The target, a YdhG-like domain-containing protein from Leifsonia: MARGVEADTVEEYLDRIGEPFSAALRTVRDRIVELLPEAEQVISYRVPVFRYHGRGLIGLSATAKECSLLLMSPPAAAALDGTLSEGSFSGATLHFPPDAPLGVDTLRTIIAYRVAEAAR

The starting binder, a nanobody (VHH): QWQLVESGGGLVQAGGSLRLSCTASGFTISTAVMGWYRQTAGNEREWVAFILPSGSTHYADSVKGRFTISRDNAKNTVYLQMNSLKPEDTAVYYCAAFSISISRLLEYWGQGTPVTVSS

Predicted complex (target, then binder):
């Protein structure tokens, strides 16, 4: 059950997501910014996406049930499935509960893979 | 100053083999994602293979089964063993390092080593 919100900016999107999901997404967003400060935060496909050197690397969303990190790469998700200590994969999406936001180590691993995979 | 220097490129006949080397100075490769990329004229660079700090290796579909990435941490060097080479493997090959510390991503690139595979 996806949360369909109309937002032009990432901050607007996060403001419109209800609690406790908004706070969890903000925690993860802030961790991503620390790891990849050069990334541009945009709304793409109606969700927050982090773009790096003109390419979308990862995205964030929430449903009525849980939060999600979008890897935006089925090969990356397949390679990392079973290797992370938190979250659960479904396709190219890593799901996590709002009371357990993804940690810096998990995000570092995903970002490193995606940056290396997308490097030009 | 941090550097990556590729070597081992050259001319080889189709079906042949080459081993590329990439030696790092100024930083330690064991904590970085190390990768190989290639570029033909008029096109964007494409990834070929990379090795994670954990030692896990990953390959583009076009090279799976033919190319092997490895590293020697004592020599601060990453390798690309290229077997069963095809003319479409002709490119300039680049080594890159992606280091994510506690704070941020750092990105380093070599100057490239040309590989030509003749039919």
């Amino acid at each position: 059950m996806a949360r369909g919100v109309e937002a032009d900016t990432v901050e607007e999107y996060l403001d419109r997501i209800g609690e406790p999901f908004s706070a969890a997404l903000r925690t993860v967003r802030d961790r991503i910014v620390e790891l990849l400060p050069e990334a541009e935060q945009v709304i793409s496909y109606r969700v927050p996406v982090f773009r790096y050197h003109g390419r979308g690397l990862i995205g964030l969303s929430a449903t009525a049930k849980e939060c999600s990190l979008l890897l935006m790469s089925p090969p990356a998700a397949a390679a990392l499935d079973g290797t992370l200590s938190e979250g659960s994969f479904s396709g190219a999406t890593l799901h996590f509960p709002p009371d357990a936001p993804l940690g810096v180590d998990t995000l570092r691993t995903i970002i490193a893979y995606r940056v290396a995979e997308a490097a030009r | 100053q941090w550097q990556l220097v590729e070597s081992g490129g050259g001319l080889v006949q189709a079906g042949g083999s080459l081993r590329l080397s990439c030696t790092a100075s100024g930083f330690t490769i064991s904590t970085a994602v190390m990768g190989w990329y290639r570029q033909t004229a008029g096109n964007e660079r494409e990834w070929v293979a990379f090795i994670l700090p954990s030692g896990s290796t990953h390959y583009a579909d076009s090279v799976k089964g033919r190319f092997t990435i490895s590293r020697d941490n004592a020599k601060n060097t990453v390798y690309l063993q290229m077997n069963s080479l095809k003319p479409e493997d002709t490119a300039v090959y680049y080594c890159a390092a992606f280091s994510i510390s506690i704070s941020r991503l750092l990105e380093y690139w070599g100057q490239g080593t040309p590989v030509t595979v003749s039919s």

The site centres on the target's last helix, from Arg108 onward, and the short tail ending at Arg120. Its small alanines, Ala112, Ala116 and Ala119, leave room for binder side chains to settle beside target Tyr113 and Val115. The nanobody covers this stretch with all three CDR loops and part of its framework, while CDR3 also reaches a patch around target Leu35, Leu36 and Tyr52.

Residues are numbered sequentially along each chain, without an antibody numbering scheme. All structures and outcomes here are computed predictions, not laboratory measurements. Each mutant is made from the current lead, the best design so far, and compared with it.

## Mutant 1: T31S/I102K/S103G/E107S

In the starting binder, Glu107 hydrogen-bonds to target Tyr52. Ile102 grazes target Leu35 and Arg108, Ser103 grazes target Glu34 and Leu35, and Thr31 has no lasting contact.

The mutant ranks far lower, so the starting design stays. Ser107 loses the hydrogen bond, Lys102 finds no partner, and the salt bridge from binder Glu44 to target Arg55 disappears. The lost polar contacts may matter, though no single replacement can be blamed.

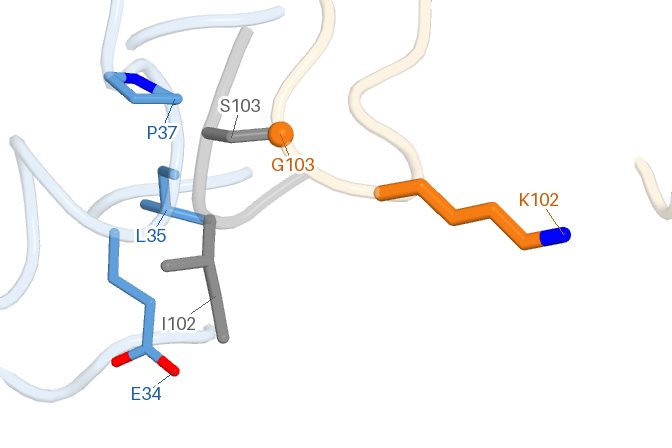
S103G and I102K near target Glu34, Leu35 and Pro37, with the old binder laid onto the new pose (old side chains gray, new ones orange, target residues blue). Dashes in these pictures mark polar contacts in a single prediction; only those that persist from model to model count as bonds in the text.

## Mutant 2: H58V

His58, in CDR2, lies against target Tyr113 and hydrogen-bonds to it.

With valine there, the nanobody is a better predicted binder and becomes the current lead. Val58 gives up the hydrogen bond but touches both target Ala79 and Tyr113. Binder Val33 now reaches that tyrosine too, and Leu52 meets target Leu80. A compact side chain probably lets CDR2 fit more snugly.

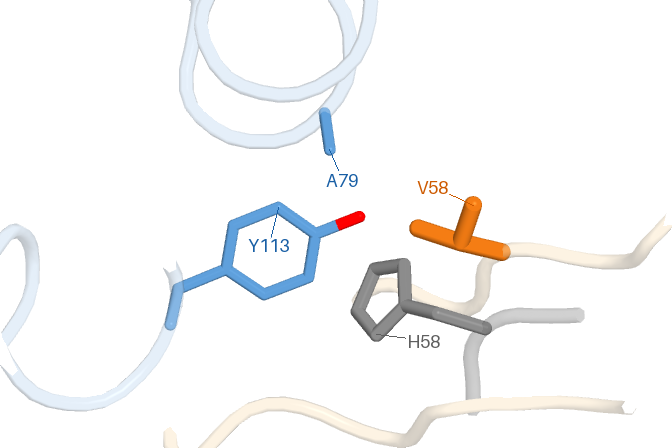
H58V beside target Ala79 and Tyr113.

## Mutant 3: V58H/S99H/I102K/E107K

Val58, which touches target Ala79 and Tyr113, returns to histidine. In CDR3, Ser99 has no stable contact, Ile102 brushes target Leu35, and Glu107 now only brushes target Val115.

This combination scores far below the current lead and is dropped. His58 bonds to the backbone of target Ala79 but leaves Tyr113, while Lys107 rests on target Val115. Undoing H58V likely contributes. As in mutant 1, CDR3 also becomes more positive, which may be unwelcome near target Arg108.

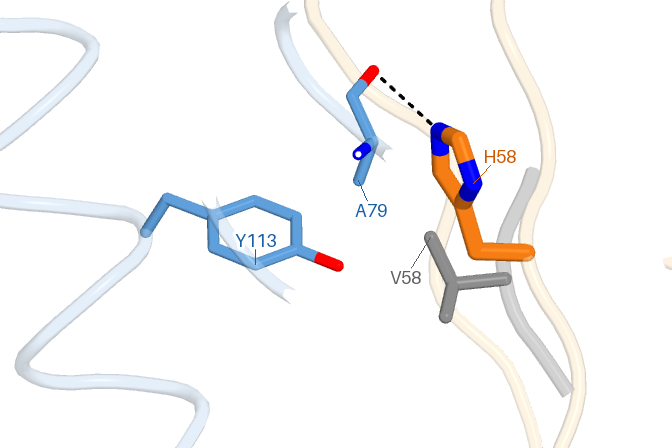
V58H beside target Ala79 and Tyr113.

## Mutant 4: V33L/S56R/S103G/L105V

Val33 sits on target Ala112 and Tyr113, and Ser56 bonds to the backbone of target Ala79. Ser103 skims target Glu34, Leu35 and Pro37, while Leu105 covers target Leu36, Tyr52 and Val115.

The mutant ranks higher, and all four replacements are carried forward. Leu33 spans target Tyr113 and Ala116. Arg56 bonds to the target backbone at Ala79 and Asp81 and leans on Thr83. Gly103 forms a main-chain hydrogen bond with target Glu34, and Val105 retains target Tyr52. Leucine may fill the space over the helix better, and glycine may ease the CDR3 turn, but their effects are not separated.

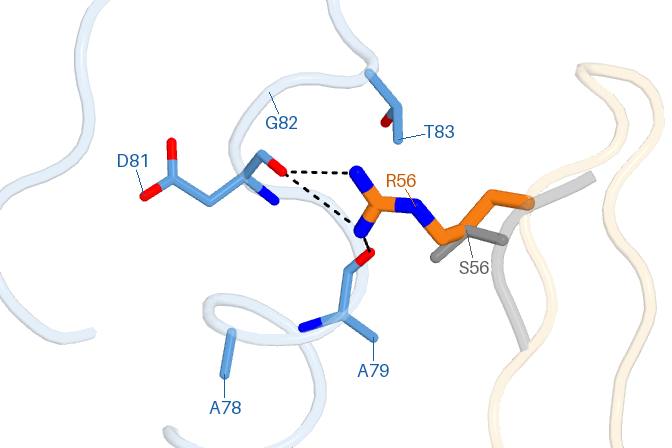
S56R beside target residues Ala78 through Thr83.

## Mutant 5: T31S/V58D/S99A/I102G

Val58 rests on target Ala79, and Ile102 just reaches target Glu34. Binder Thr31 and Ser99 have no regular partners.

These replacements are predicted to diminish binding and are not kept. Asp58 holds target Ala79 and hydrogen-bonds to Tyr113, but Gly103 loses its bond to target Glu34. Partly burying a carboxylate may cost more than its new hydrogen bond repays.

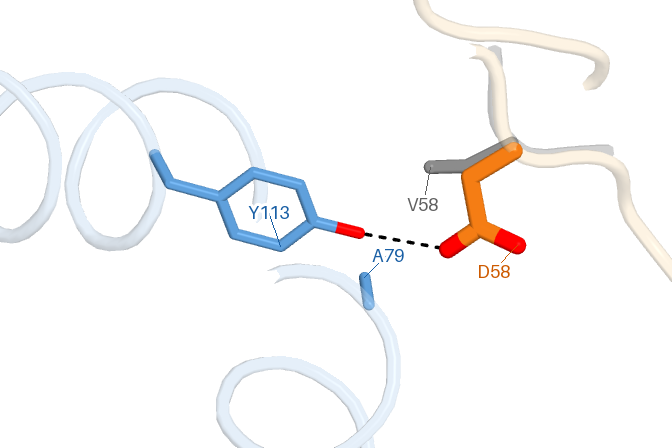
V58D with target Ala79 and Tyr113.

## Mutant 6: L33I/F50I

Binder Leu33 and Phe50 both press on target Tyr113 and Ala116, in the middle of the site.

The double isoleucine mutant is a poorer predicted binder, leaving the lead unchanged. Ile33 shifts from target Ala116 to Ala112, while Ile50 keeps the old partners and adds target Glu117. Contacts remain plentiful, so the difficulty may be shape: β-branched side chains might cover this helix less smoothly than leucine and a flat ring.

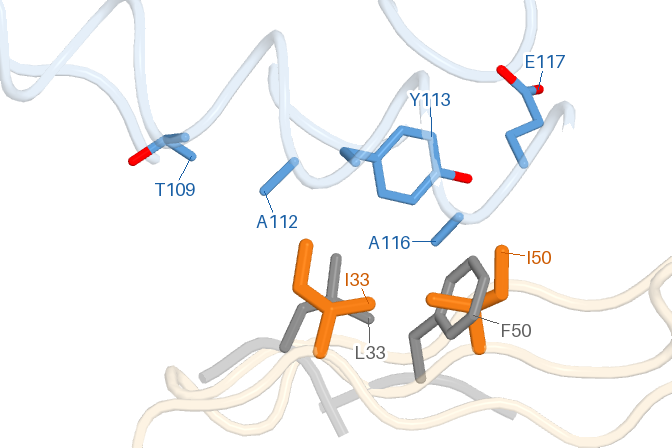
L33I and F50I against target Thr109, Ala112, Tyr113, Ala116 and Glu117.

## Mutant 7: L33M/R56T

Leu33 contacts target Tyr113 and Ala116. Arg56 bonds to the target backbone at Ala79 and Asp81 and lies along Thr83.

Predicted binding is about the same, and the lead stays. Met33 keeps both helix contacts and adds target Ala112, whereas Thr56 merely grazes target Thr83. Flexible, nonpolar methionine seems a reasonable stand-in for leucine. The arginine's hydrogen bonds are either worth little or compensated elsewhere.

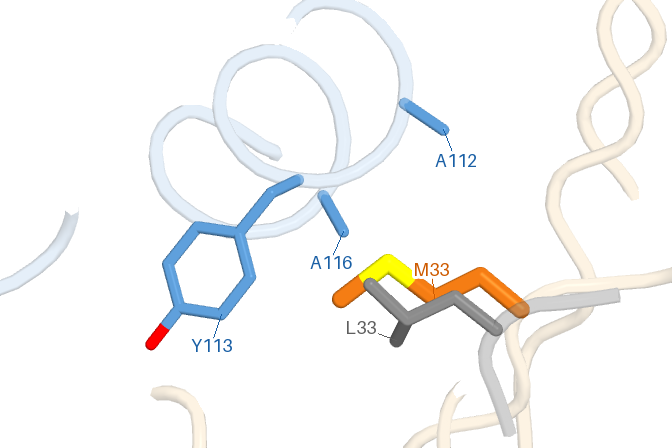
L33M against target Ala112, Tyr113 and Ala116.

## Mutant 8: L33N/I100V

Leu33 lies over target Tyr113 and Ala116. Ile100 nestles among target Leu35, Arg108, Ile111 and Ala112, with its backbone bonded to that arginine.

The mutant is predicted to bind far worse and is discarded. Val100 keeps all the same partners, but Asn33 trades leucine's contacts for target Ala112, bonding to its backbone. A polar amide in this nonpolar centre is the likelier cause, although the smaller valine may also fill its pocket less well.

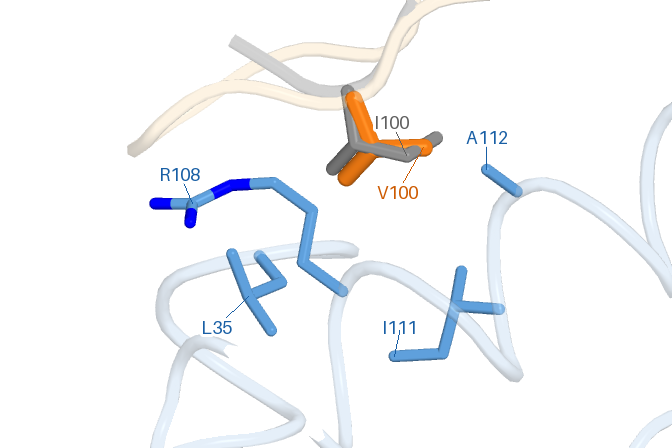
I100V among target Leu35, Arg108, Ile111 and Ala112.

## Mutant 9: F50Y/R56H/V58I/F98Y

Phe50 covers target Tyr113 and Ala116, and Phe98 covers target Ala116 and Ala119. Arg56 bonds to the target backbone at Ala79 and Asp81, and Val58 touches target Ala79.

The set ranks far lower and is left behind. Tyr50 gains a hydrogen bond to target Arg120, but Tyr98 leaves target Ala119 and His56 loses the backbone bonds. Binder Leu33 and Tyr37 both lose their hold on target Ala116. The added hydroxyls may crowd the centre and displace their neighbours.

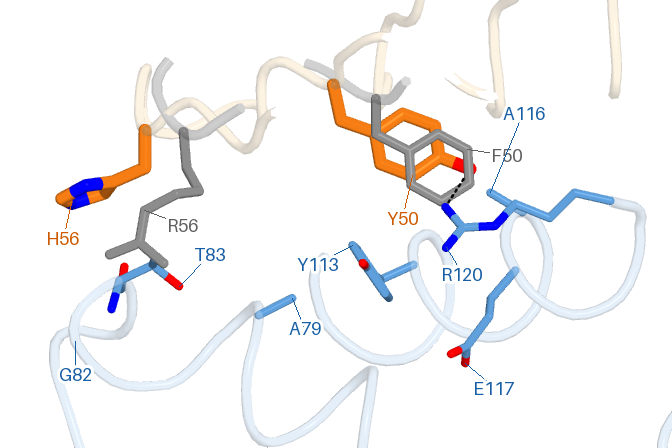
F50Y and R56H with target Ala79, Gly82, Thr83, Tyr113, Ala116, Glu117 and Arg120.

## Mutant 10: L52E/R56E/S101Y/G103S

Binder Leu52 leans on target Tyr113, and Ser101 brushes target Leu35. Arg56 bonds to the target backbone at Ala79 and Asp81, as Gly103 does at target Glu34.

The result is a far poorer predicted binder, which is not retained. Both glutamates make only glancing contact, Tyr101 has no steady partner, and those backbone bonds vanish. Glutamate probably suits neither the nonpolar surroundings of binder position 52 nor the carbonyl oxygens facing position 56.

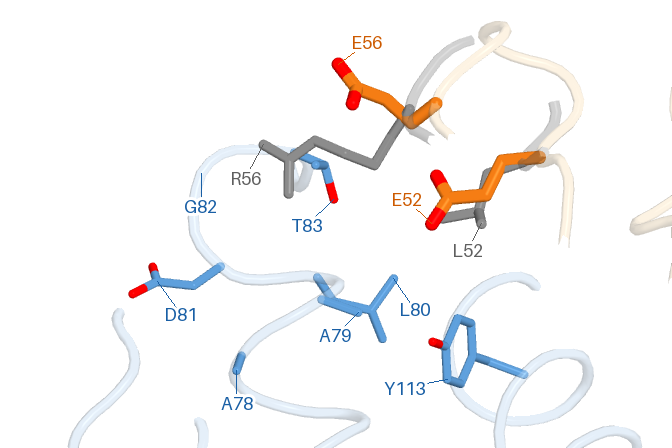
R56E and L52E near target Ala78 through Thr83 and Tyr113.

## Mutant 11: L106Y

Leu106, in CDR3, makes no persistent contact with the target.

The mutant scores about level with the current lead, which keeps its leucine. Tyr106 does not engage the target either, which presumably explains why a larger ring makes so little difference.

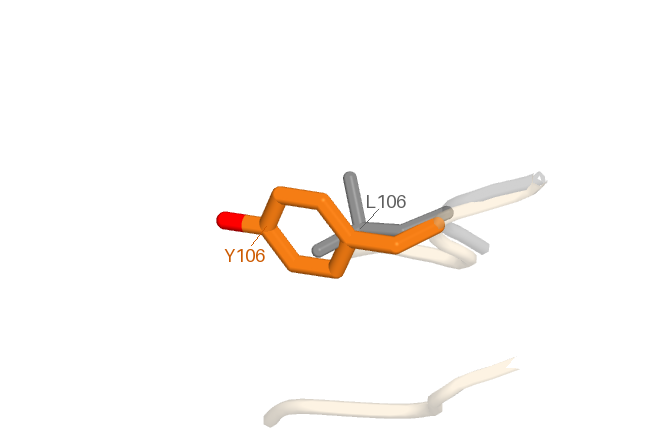
L106Y, with no target residue near enough to be drawn.

## Mutant 12: L52F

Leu52, in CDR2, sits against target Tyr113.

Phenylalanine alone is predicted to diminish binding greatly, so leucine stays. The ring touches target Leu80 and Thr109 as well as Tyr113, while Arg56 loses its bond to target Asp81. Touching more residues need not mean fitting better: the ring is probably too bulky or rigid here and may shift CDR2.

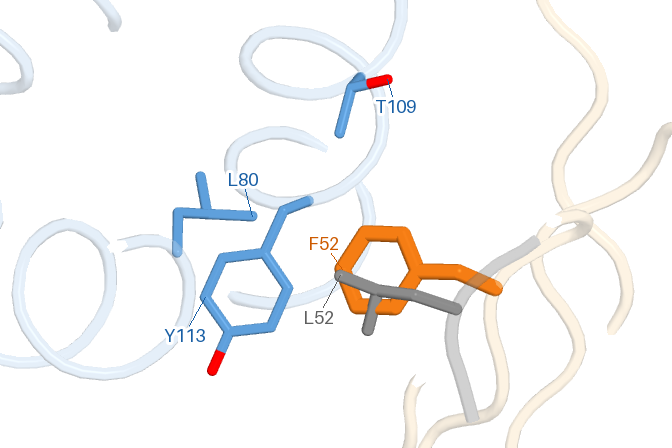
L52F among target Leu80, Thr109 and Tyr113.

## Mutant 13: F50E/L52Y/F98I/S101D

Binder Phe50, Leu52 and Phe98 together cover target Tyr113, Ala116 and Ala119. Ser101 lightly touches target Leu35.

This mutant scores far below the lead and is set aside. The prediction settles on no reliable binding arrangement, so new contacts cannot be described. Removing two central rings, introducing charge and enlarging binder position 52 plausibly disrupts the nonpolar core.

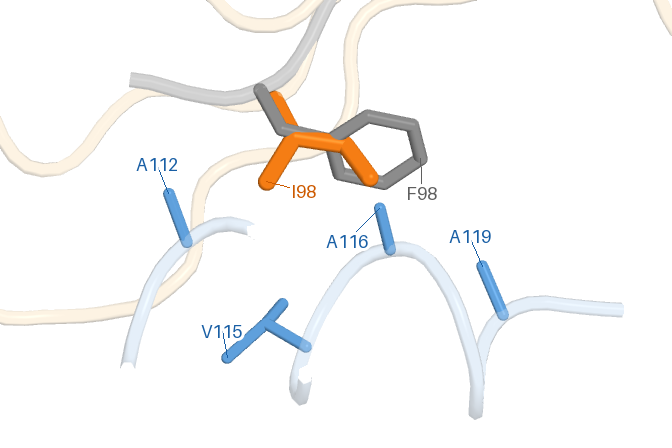
F98I near target Ala112, Val115, Ala116 and Ala119, with the mutant laid onto the earlier design's pose.

## Mutant 14: L52V/R56Q

Leu52 contacts target Tyr113, while Arg56 engages target Ala79, Asp81 and Thr83.

The pair is predicted to bind far worse, and neither replacement is kept. Val52 hardly reaches target Tyr113. Gln56 retains target Ala79 and Thr83 but loses Asp81. Since mutant 7 tolerates losing the arginine, suspicion falls on valine, which may be too short where phenylalanine seems too large.

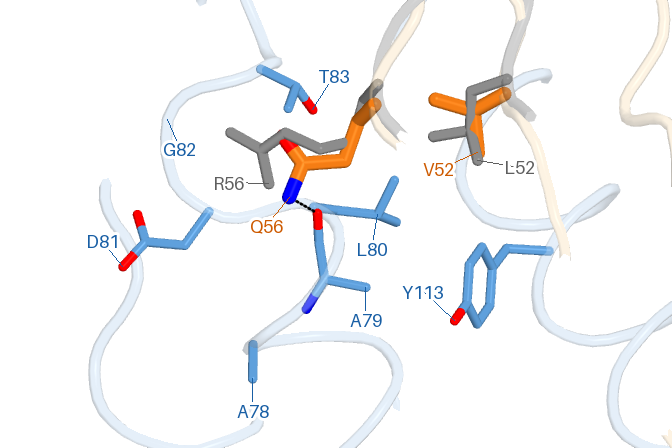
R56Q and L52V near target Ala78 through Thr83 and Tyr113.

## Mutant 15: I29V/R56K/V58S/I102G

Arg56 bonds to the target backbone at Ala79 and Asp81, and Val58 rests on that alanine. Ile102 skims target Glu34, and Ile29 has no stable contact.

The ranking hardly moves, and the lead is retained. Lys56 reproduces the arginine's contacts, Ser58 hydrogen-bonds to target Tyr113, and Gly103 releases target Glu34. Mutant 5 shares I102G and that lost bond, so the comparison hints that binder position 58 accepts a small neutral residue more readily than an acidic one.

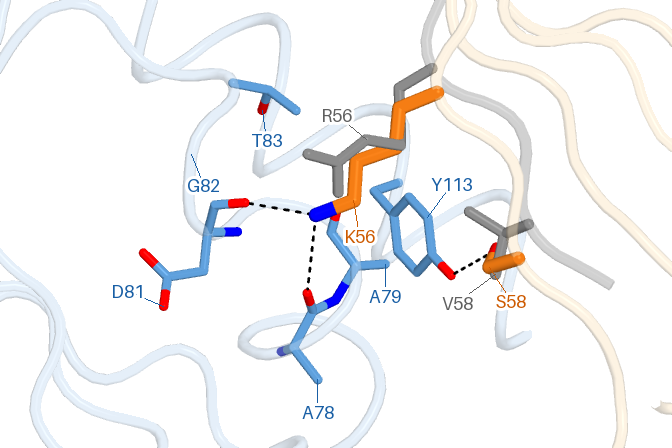
R56K and V58S beside target Ala78, Ala79, Asp81, Gly82, Thr83 and Tyr113.

## Mutant 16: R56S

Only Arg56 changes, the binder residue that bonds to the target backbone at Ala79 and Asp81 and lies on Thr83.

Serine is predicted to bind about equally well, and the lead stands. Ser56 scarcely reaches target Thr83, but binder Tyr37, Glu44 and Val58 gain packing against target Ala119, Arg120 and Tyr113, respectively. The arginine's bonds apparently bring little net benefit, perhaps because water competes for them and a long side chain is costly to immobilize.

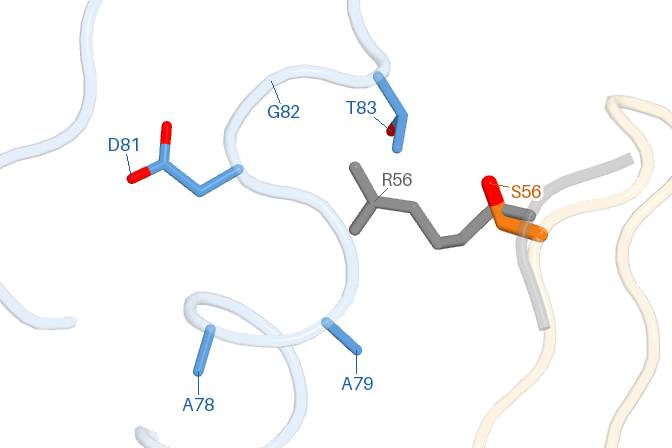
R56S beside target Ala78, Ala79, Asp81, Gly82 and Thr83.

## Mutant 17: F98W/V105L

Phe98 lies across target Ala116 and Ala119, and Val105 meets target Tyr52.

Enlarging both leaves predicted binding essentially unchanged, so neither is adopted. Trp98 covers the same alanines, while Leu105 exchanges target Tyr52 for Leu36 and Val115. This side of the interface seems to allow some variation in nonpolar bulk.

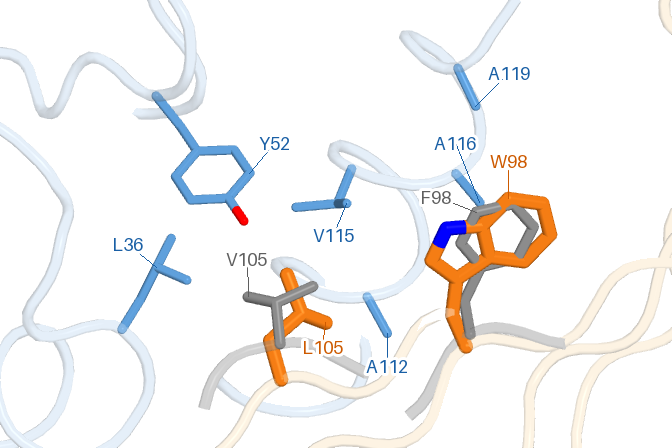
F98W and V105L with target Leu36, Tyr52, Ala112, Val115, Ala116 and Ala119.

## Mutant 18: G103T/R104G

Gly103 shares a main-chain hydrogen bond with target Glu34, and Arg104 only brushes target Leu35.

The mutant ranks alongside the lead without displacing it. The bond disappears and both new residues graze target Pro37, while binder Phe98 and Val105 gain target Val115. The CDR3 tip appears adaptable, with nearby packing possibly making up for the lost bond.

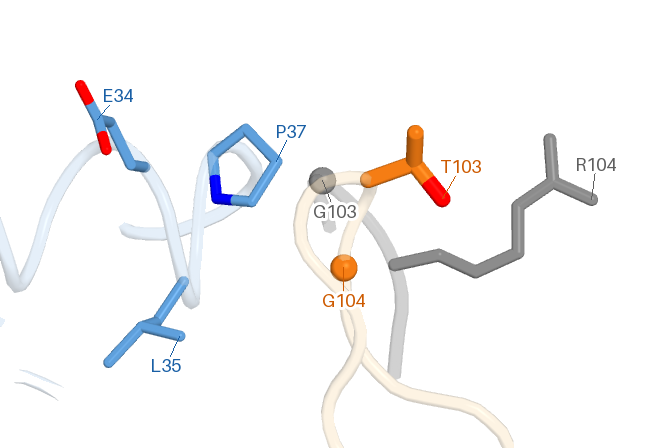
G103T and R104G near target Glu34, Leu35 and Pro37.

## Mutant 19: R56T/I102L

Arg56 holds the target backbone at Ala79 and Asp81 and touches Thr83, whereas Ile102 just reaches target Glu34.

This mutant scores above the current lead and takes its place. Thr56 only skims target Ala79 and Thr83, Leu102 has no lasting contact, and binder Ile100 and Gly103 lose their backbone hydrogen bonds. Binder Tyr37, Glu44 and Val58 gain packing against target Ala119, Arg120 and Tyr113. The same gains accompany the level outcomes of mutants 7 and 16, so the contacts do not explain the improvement.

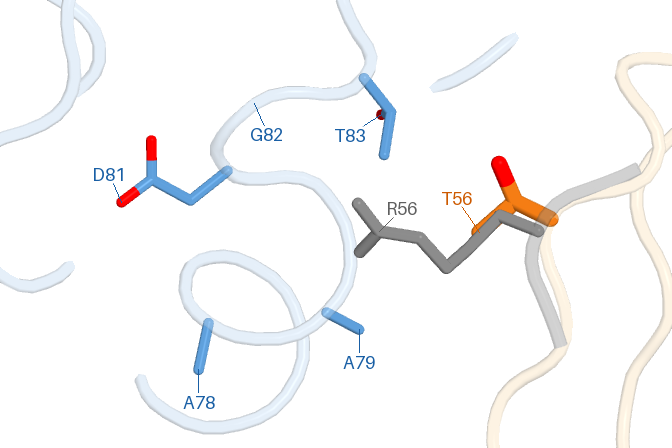
R56T beside target Ala78, Ala79, Asp81, Gly82 and Thr83.

## What the predictions favor

Mutant 19 is the best design overall and a far better predicted binder than the start, with a confidently modelled interface. It carries V33L/S56T/H58V/I102L/S103G/L105V.

Its sequence is: QWQLVESGGGLVQAGGSLRLSCTASGFTISTALMGWYRQTAGNEREWVAFILPSGTTVYADSVKGRFTISRDNAKNTVYLQMNSLKPEDTAVYYCAAFSISLGRVLEYWGQGTPVTVSS

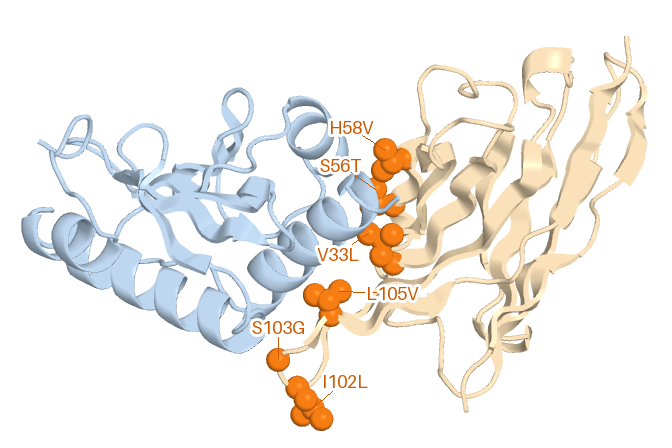
The whole final complex, with the target pale blue, the binder pale orange and side chains that differ from the start as orange spheres.

The predictions favor a closely fitted nonpolar surface over the target's last helix. On the binder, that means leucine or perhaps methionine at 33, phenylalanine at 50, leucine at 52, and phenylalanine or tryptophan at 98. A small neutral residue such as valine suits binder position 58, beside target Ala79 and Tyr113. Binder Ile100 and Val105 extend the packing toward target Leu35 and Tyr52. Framework residues Tyr37, Glu44, Arg45 and Trp109, which are never varied, hold the target's C-terminal end.

Binder position 56, the CDR3 tip and position 106 allow more variety, and hydrogen bonds at the rim appear dispensable. The clearest thing to avoid is a bulky ring at binder position 52. Combined replacements also argue, less directly, against a shorter or charged residue there, polar groups at 33, 50 or 98, an acid at 58, and Lys102 together with the loss of Glu107. For predicted binding to this target, the size and shape of the central side chains seem to matter more than added contacts.